# Fitting a helical minibinder to a MarR family regulator

This site asks a binder to cover exposed, greasy side chains while satisfying the charges and backbone groups beside them. The target is a MarR family transcriptional regulator from Hymenobacteraceae, possibly one domain of it, and the binder has 87 residues. The structures and outcomes here all come from calculation, with no experiment behind them.

Target: MNIPYLDISGILAVQHRVLKDLKKKTGLRQRDWEVLCACQRLSLAKYPFTTAKVDTYLSGAYFLHCLYDSINLLLEKGYIRVVVEGKPFRPESYEMTYEGSSLVKRCSDEMRRLWERQEENLSGKMVDRFW

Starting binder: MPSIRELLDEMYNEAREVLRRVEKTGNESAERDLESFVRMIARIMDAIESGEITEEELEKISDDDFAFFIFFKDRAIADAERVLARH

In silico complex, binder last:
């Protein structure tokens, strides 16, 4: 059933719970997760992507050095890899690895499951509340 | 039309000027991006001067390659100008 509006606070709460577990298991923080998701979306274009493309996708929300810090962490952990090595006049380009794509899928699937469960609980709480 | 060396000099000087102004604010994040750009351009200009980057390589520079440096400069400067406007 479609709802006329989106419960943003409920979605953010589910994301927070999944990201807390993600940080414990992988060391990735919220910014690193946002960058990884951007990389996954950019990989749909079938071309290597650069930091400039990631910055554009994230609407310039972070300083460039923050994006580079996240990209370096994702490279270190093997979630993305270098495809075109950088030169003085050519930016380094990346692609998603299988491990990176799998991580995005697993966390996104977990967020969806928790969101569905939270909606069921709210419906049940309406009944209990009037008792 | 400006040469590649002239364009590099212009970007370097533009970034250095903004960096001097933003250093007065103490905002290390805005300084860091500009410092990184300045160092990157300085290394390129030094490599051209020493011959490490050859004339053949300079002739092969694509518009997309150069657009990356313009992107970096413009983003770093835009962030610094926002900081300066609030200072």
């Amino acid at each position: 059933m479609n709802i006329p509006y989106l419960d943003i606070s409920g979605i953010l709460a589910v994301q927070h719970r999944v990201l807390k577990d993600l940080k414990k298991k992988t060391g990735l923080r919220q910014r690193d997760w946002e960058v990884l998701c951007a990389c996954q979306r950019l990989s749909l274009a079938k071309y290597p992507f650069t930091t400039a493309k990631v910055d554009t996708y994230l609407s310039g929300a972070y300083f460039l050095h923050c994006l580079y810090d996240s990209i370096n962490l994702l490279l270190e952990k093997g979630y993305i890899r270098v495809v075109v090595e950088g030169k003085p006049f050519r930016p380094e380009s990346y692609e998603m690895t299988y491990e990176g794509s799998s991580l995005v899928k697993r966390c996104s699937d977990e967020m969806r499951r928790l969101w569905e469960r939270q909606e069921e609980n709210l419906s049940g709480k309406m009944v209990d509340r009037f008792w | 039309m400006p040469s590649i060396r002239e364009l590099l000099d212009e970007m370097y000087n533009e970034a250095r000027e903004v960096l001097r102004r933003v250093e007065k604010t103490g905002n290390e994040s805005a300084e860091r991006d500009l410092e990184s750009f300045v160092r990157m351009i300085a290394r390129i200009m030094d490599a051209i001067e020493s011959g490490e980057i050859t004339e053949e390589e300079l002739e092969k520079i694509s518009d997309d390659d150069f657009a990356f440096f313009i992107f970096f400069k413009d983003r770093a400067i835009a962030d610094a100008e926002r900081v300066l406007a609030r200072h």

The target offers a loop bearing P88, F89, R90 and P91, and a second patch where F63, L64 and H65 lie near D55 and Y68. Each trial modifies the current lead and is compared with it. Substitutions always refer to the binder.

## Trial 1: D63E, F69V

In binder helix 4, D63 has no steady target contact, while F69 packs against the target's P88 and F89. The pair is computed to be favorable and becomes the current lead.

E63 stays free, and V69 touches only F89. Binder F66 now reaches F89 too, and binder D65 gains a salt bridge to R90, so the smaller valine may let the loop settle closer.

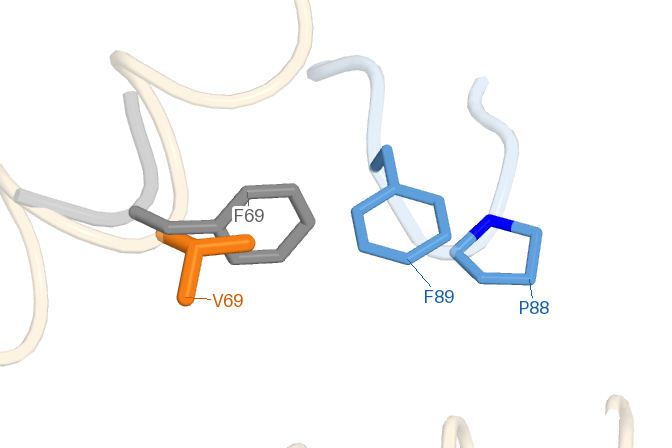
F69V beside target P88 and F89, with the old side chain gray, the new one orange and target residues blue. The close-ups each come from a single predicted structure, whose polar contacts are dashed; the discussion ignores those that don't recur across predictions.

## Trial 2: N27W, I44Y, D65L

Binder N27 grazes target F63, I44 in helix 2 rests on P88 and F89, and D65 touches F89 while pairing with R90. The calculation strongly disfavors the set.

No reliable pose emerges. Leucine cannot keep the salt bridge, and tyrosine may crowd the loop, but the effects cannot be separated.

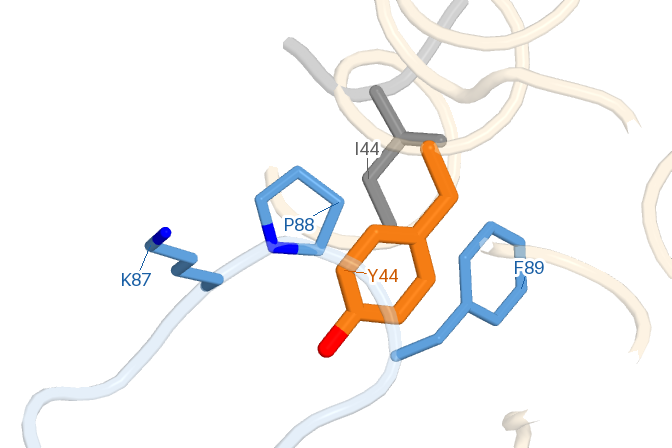
I44Y with target K87, P88 and F89.

## Trial 3: I44A, I53T, I61G

All three isoleucines contact target F89, and I44 and I53 also meet P88. Trimming them together is computed to be highly unfavorable.

The binder has no dependable placement, probably because so much of the hydrophobic cradle around F89 disappears at once.

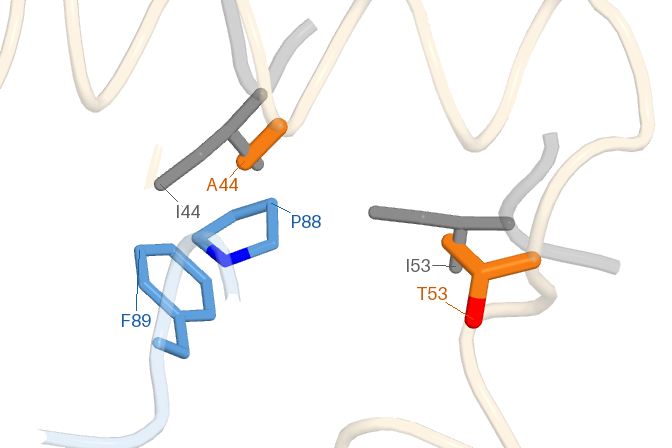
I44A and I53T with target P88 and F89.

## Trial 4: I44Y, I53T, R75Y

Binder I44 and I53 cover target P88 and F89. R75, in helix 4, lies against L64, forms a salt bridge with D55 and hydrogen bonds to the backbone of G60 and Y62. This combination is heavily disfavored.

The pose is uncertain. Tyrosine cannot reproduce arginine's charged network, and the loop packing presumably suffers too.

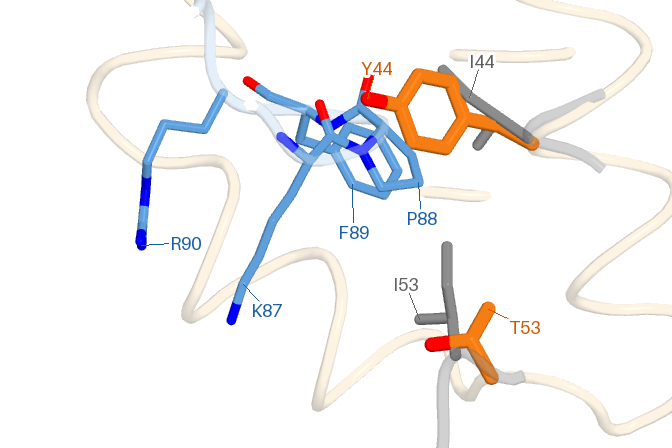
I44Y and I53T, overlaid on the earlier pose, with target K87, P88, F89 and R90.

## Trial 5: D33N, I44L, R75F

Binder D33, in helix 2, hydrogen bonds to target H65 and to the backbone of L64 and H65. I44 meets the F89 loop, and R75 holds D55. The computed result is very unfavorable.

No convincing complex forms. Asparagine and leucine look conservative, but the binder loses both charges that grip the target backbone, a plausible cause.

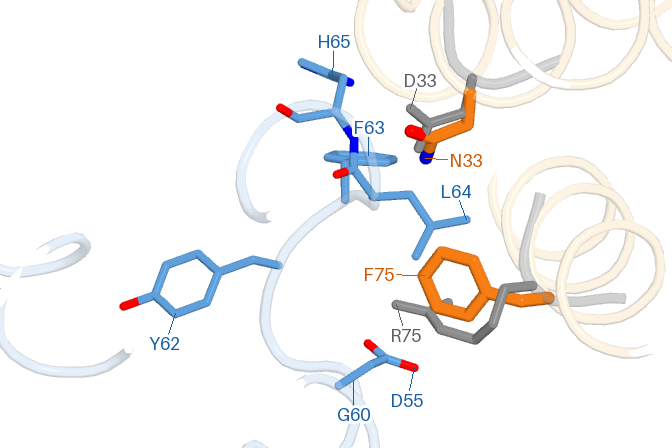
R75F and D33N, overlaid on the earlier pose, with target D55, G60 and Y62 through H65.

## Trial 6: M11A, S29D, I48L

Binder S29, in helix 2, lies against target F63, while M11 and I48 make no steady target contact. The calculation disfavors this variant.

D29 keeps F63 and adds a hydrogen bond to H65, so the contacts do not explain the loss. The other substitutions might disturb the binder's own packing.

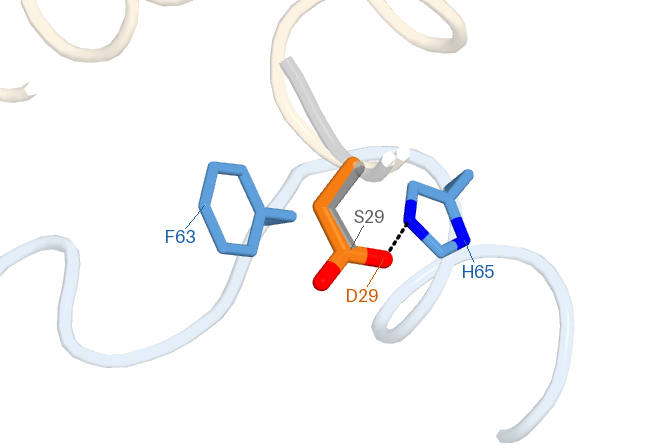
S29D with target F63 and H65.

## Trial 7: L8A, L58A, F66I, F72Q

Binder L8 and F66 pack against target F89, L58 brushes it, and F72 covers L64 and Y68. These substitutions are computed to be unfavorable.

Q72 hydrogen bonds to target Y68, but the other three positions let go of the target. Thinner cover around F89 likely outweighs the polar gain.

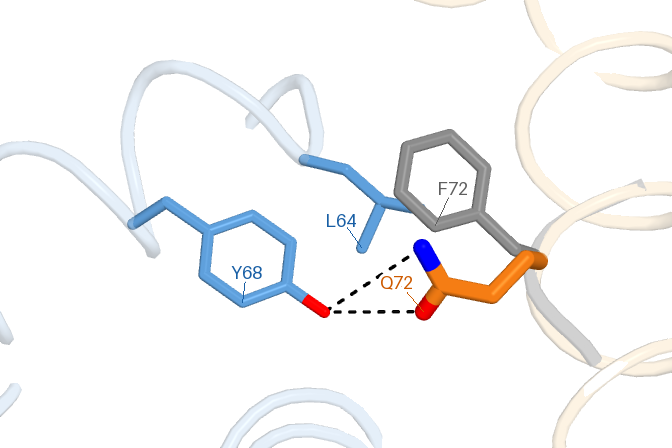
F72Q with target L64 and Y68.

## Trial 8: F72I, R75Q

Binder F72 sits on target L64 and Y68, one turn from R75 and its bonds to D55 and the backbone. The pair is strongly disfavored by the calculation.

Docking becomes unreliable. Glutamine can donate hydrogen bonds but lacks arginine's reach and charge, making it the likelier culprit.

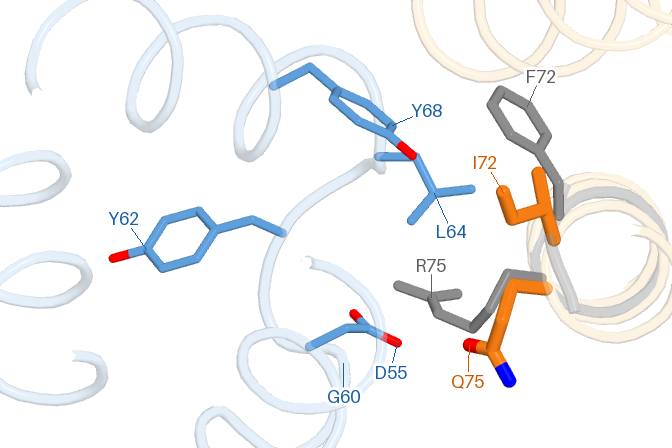
R75Q and F72I, overlaid on the earlier pose, with target D55, G60, Y62, L64 and Y68.

## Trial 9: E28K, I44A

Binder E28 has no steady partner on the target, whereas I44 presses on P88 and F89. The change is computed to be unfavorable.

K28 remains free, A44 hardly reaches the loop, and binder D65 loses its packing on F89. Alanine seems too small to support the loop, although the charge reversal may contribute.

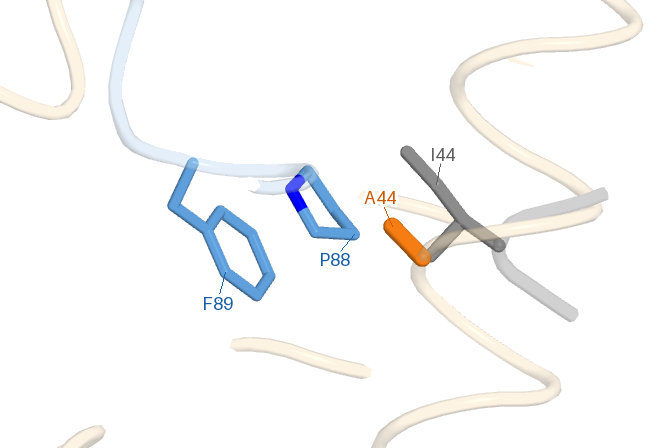
I44A with target P88 and F89.

## Trial 10: D65A, V69F, F72I

Binder D65 pairs with target R90 and, like V69, touches F89, while F72 covers L64 and Y68. The calculation finds this set unfavorable by a wide margin.

No pose can be trusted. F69 was compatible with the starting pose, so suspicion falls more on the lost salt bridge or on I72.

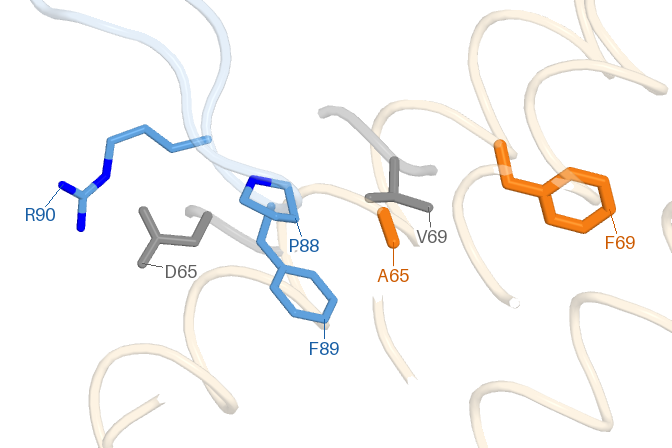
D65A and V69F, overlaid on the earlier pose, with target P88, F89 and R90.

## Trial 11: S29D, V38I, L58M

Binder S29 contacts target F63, V38 has no steady target contact, and L58 in helix 3 skims F89. The calculation favors the trio, which is carried forward as the current lead.

D29 again hydrogen bonds to H65, while I38 and M58 make no steady contact. Binder D33 gains packing on F63, and F68 on A52. Since S29D also appeared in the disfavored trial 6, its companions evidently matter, perhaps through the binder's core.

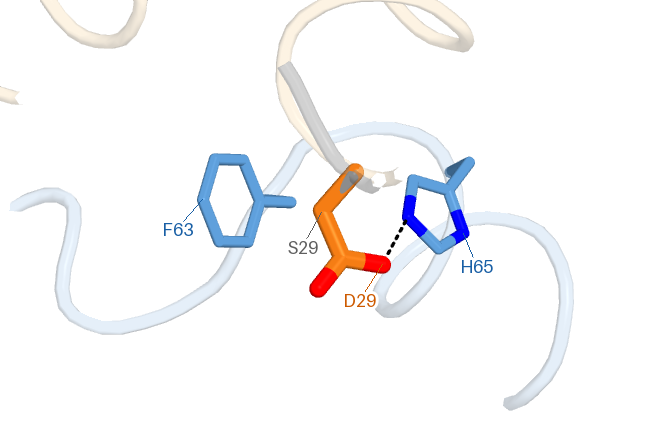
S29D with target F63 and H65.

## Trial 12: D29L, R32H, A47M, F72Y

Binder D29 touches target F63 and bonds to H65, while R32 lies on H65 and pairs with D69. A47 grazes P88, and F72 covers L64 and Y68. The computed outcome is markedly unfavorable.

L29 and H32 pack against H65, M47 reaches P88, and Y72 keeps its neighbors. However, the polar bonds from positions 29 and 32 vanish, and binder D33, I53 and F68 lose packing, though D33 gains a hydrogen bond to H65. The added bulk may shift the whole fit.

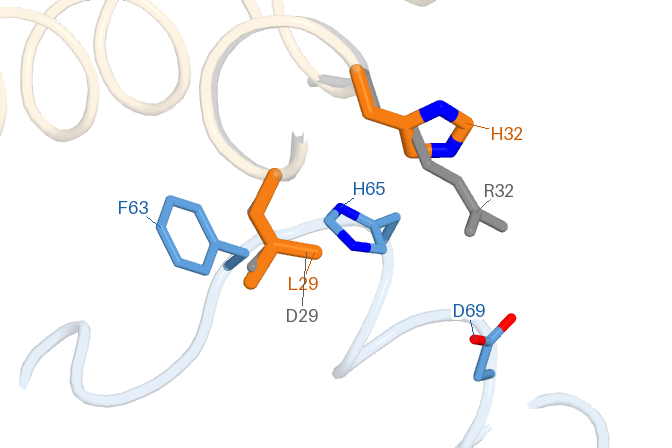
D29L and R32H with target F63, H65 and D69.

## Trial 13: N27K, F71L

Binder N27 just reaches target F63, and F71 in helix 4 spans A52, D55 and L64. The calculation disfavors this pair sharply.

K27 makes no steady contact, L71 merely brushes A52, and binder F68 loses A52. Leucine probably cannot fill the space the ring occupied.

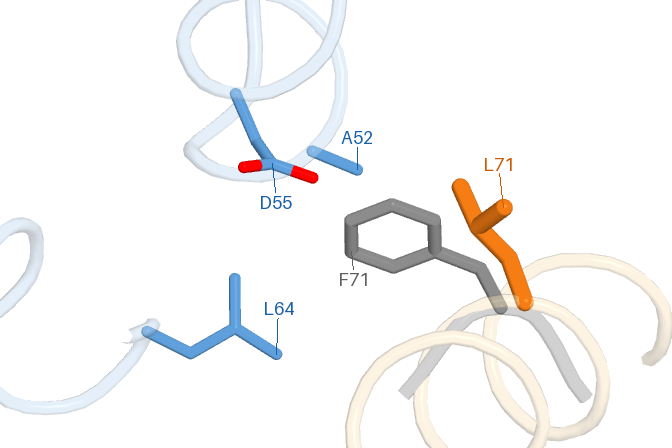
F71L with target A52, D55 and L64.

## Trial 14: R32E, D65P, F71Q

Binder R32 and D65 form salt bridges with target D69 and R90, respectively, and F71 lies across A52, D55 and L64. The set is computed to be very unfavorable.

The placement is unresolved. Each substitution could be responsible: glutamate faces another acid, proline strains a helix and removes a charge, and glutamine gives up the ring.

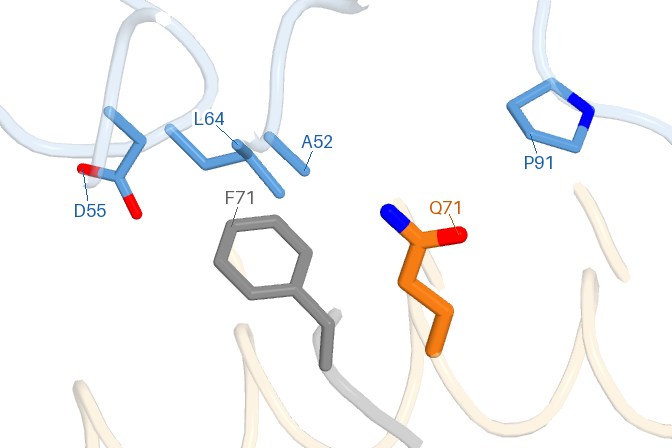
F71Q with target A52, D55, L64 and P91.

## Trial 15: R32T, I61G, F71Y, F72V

Binder R32 contacts target H65 and D69, and I61 touches F89 from a loop. F71 covers A52 and D55, sharing L64 with F72, which also meets Y68. This variant is favored by the calculation and becomes the current lead.

Y71 stays on A52 and D55 and adds a hydrogen bond to D55, plausibly the main gain. T32 keeps only H65, G61 leaves the target, and V72 scarcely touches L64. Binder F68 trades A52 for R90, F66 leaves F89, and R75 releases the G60 backbone. The lost contacts, including the D69 salt bridge, appear dispensable here.

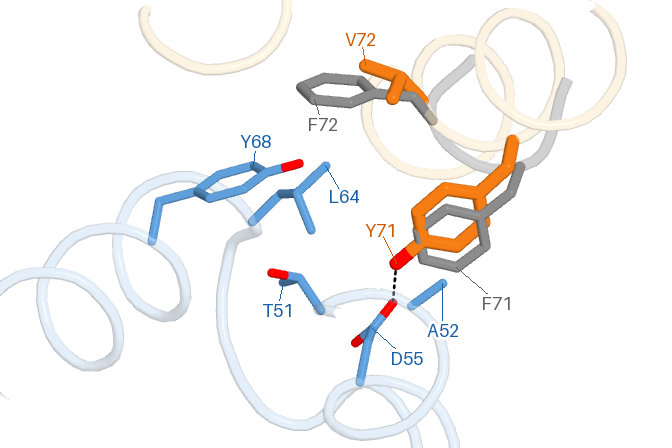
F71Y and F72V with target T51, A52, D55, L64 and Y68.

## Trial 16: D64S, D65Y, F68Y, R75E

In binder helix 4, D64 has no steady target contact, D65 pairs with target R90, F68 rests on F89, R90 and P91, and R75 holds D55 and the Y62 backbone. The calculation strongly disfavors these substitutions.

S64 stays free, Y65 hydrogen bonds to R90, and the binder's new Y68 bonds to the target's Y68 but leaves F89. Binder V69 also loses F89, and D33 its packing on H65. Both salt bridges are gone, and E75 sits close to D55, where repulsion likely adds to the cost.

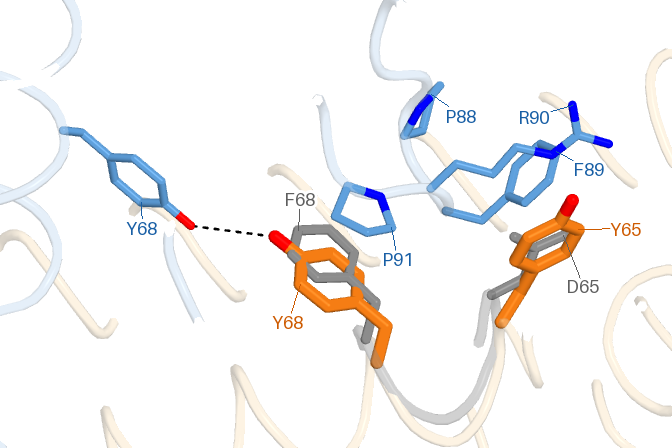
Binder F68Y and D65Y with target Y68 and P88 through P91.

## What this target wants

The best design comes from trial 15 and carries S29D, R32T, V38I, L58M, I61G, D63E, F69V, F71Y and F72V. It is computed to be far more favorable than the start, with a confidently predicted interface.

Final binder: MPSIRELLDEMYNEAREVLRRVEKTGNEDAETDLESFIRMIARIMDAIESGEITEEEMEKGSEDDFAFVIYVKDRAIADAERVLARH

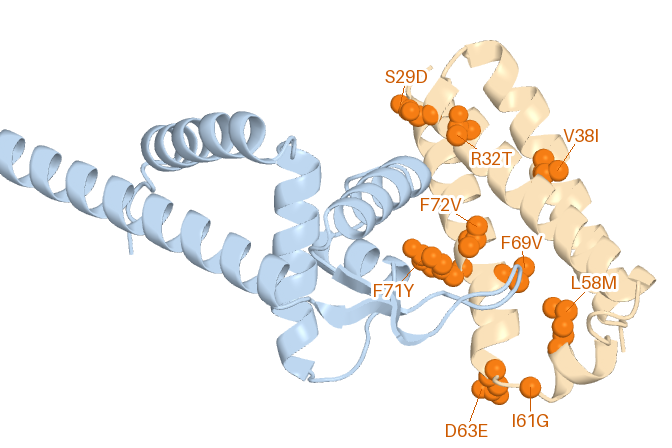
The final complex, with the target pale blue, the binder pale orange and side chains that differ from the start as orange spheres.

The predictions favor a hydrophobic cradle for target F89, built from binder I44, I53, M58, F68 and V69, with the acidic D65 pairing with R90. Against target D55, they favor arginine at binder position 75 and an aromatic ring at 71, with tyrosine offering an extra hydrogen bond. Near target F63, L64 and H65, they favor binder D33 accepting backbone hydrogen bonds, with D29 alongside. Binder positions 32, 61 and 72 can accept smaller residues, at least in combination.

Because substitutions came in groups, individual assignments remain inferences. Still, every variant replacing binder I44, D65 or R75 is disfavored, and the calculations argue against stripping the cover from target F89, removing the ring at binder position 71 or placing an acid beside target D55.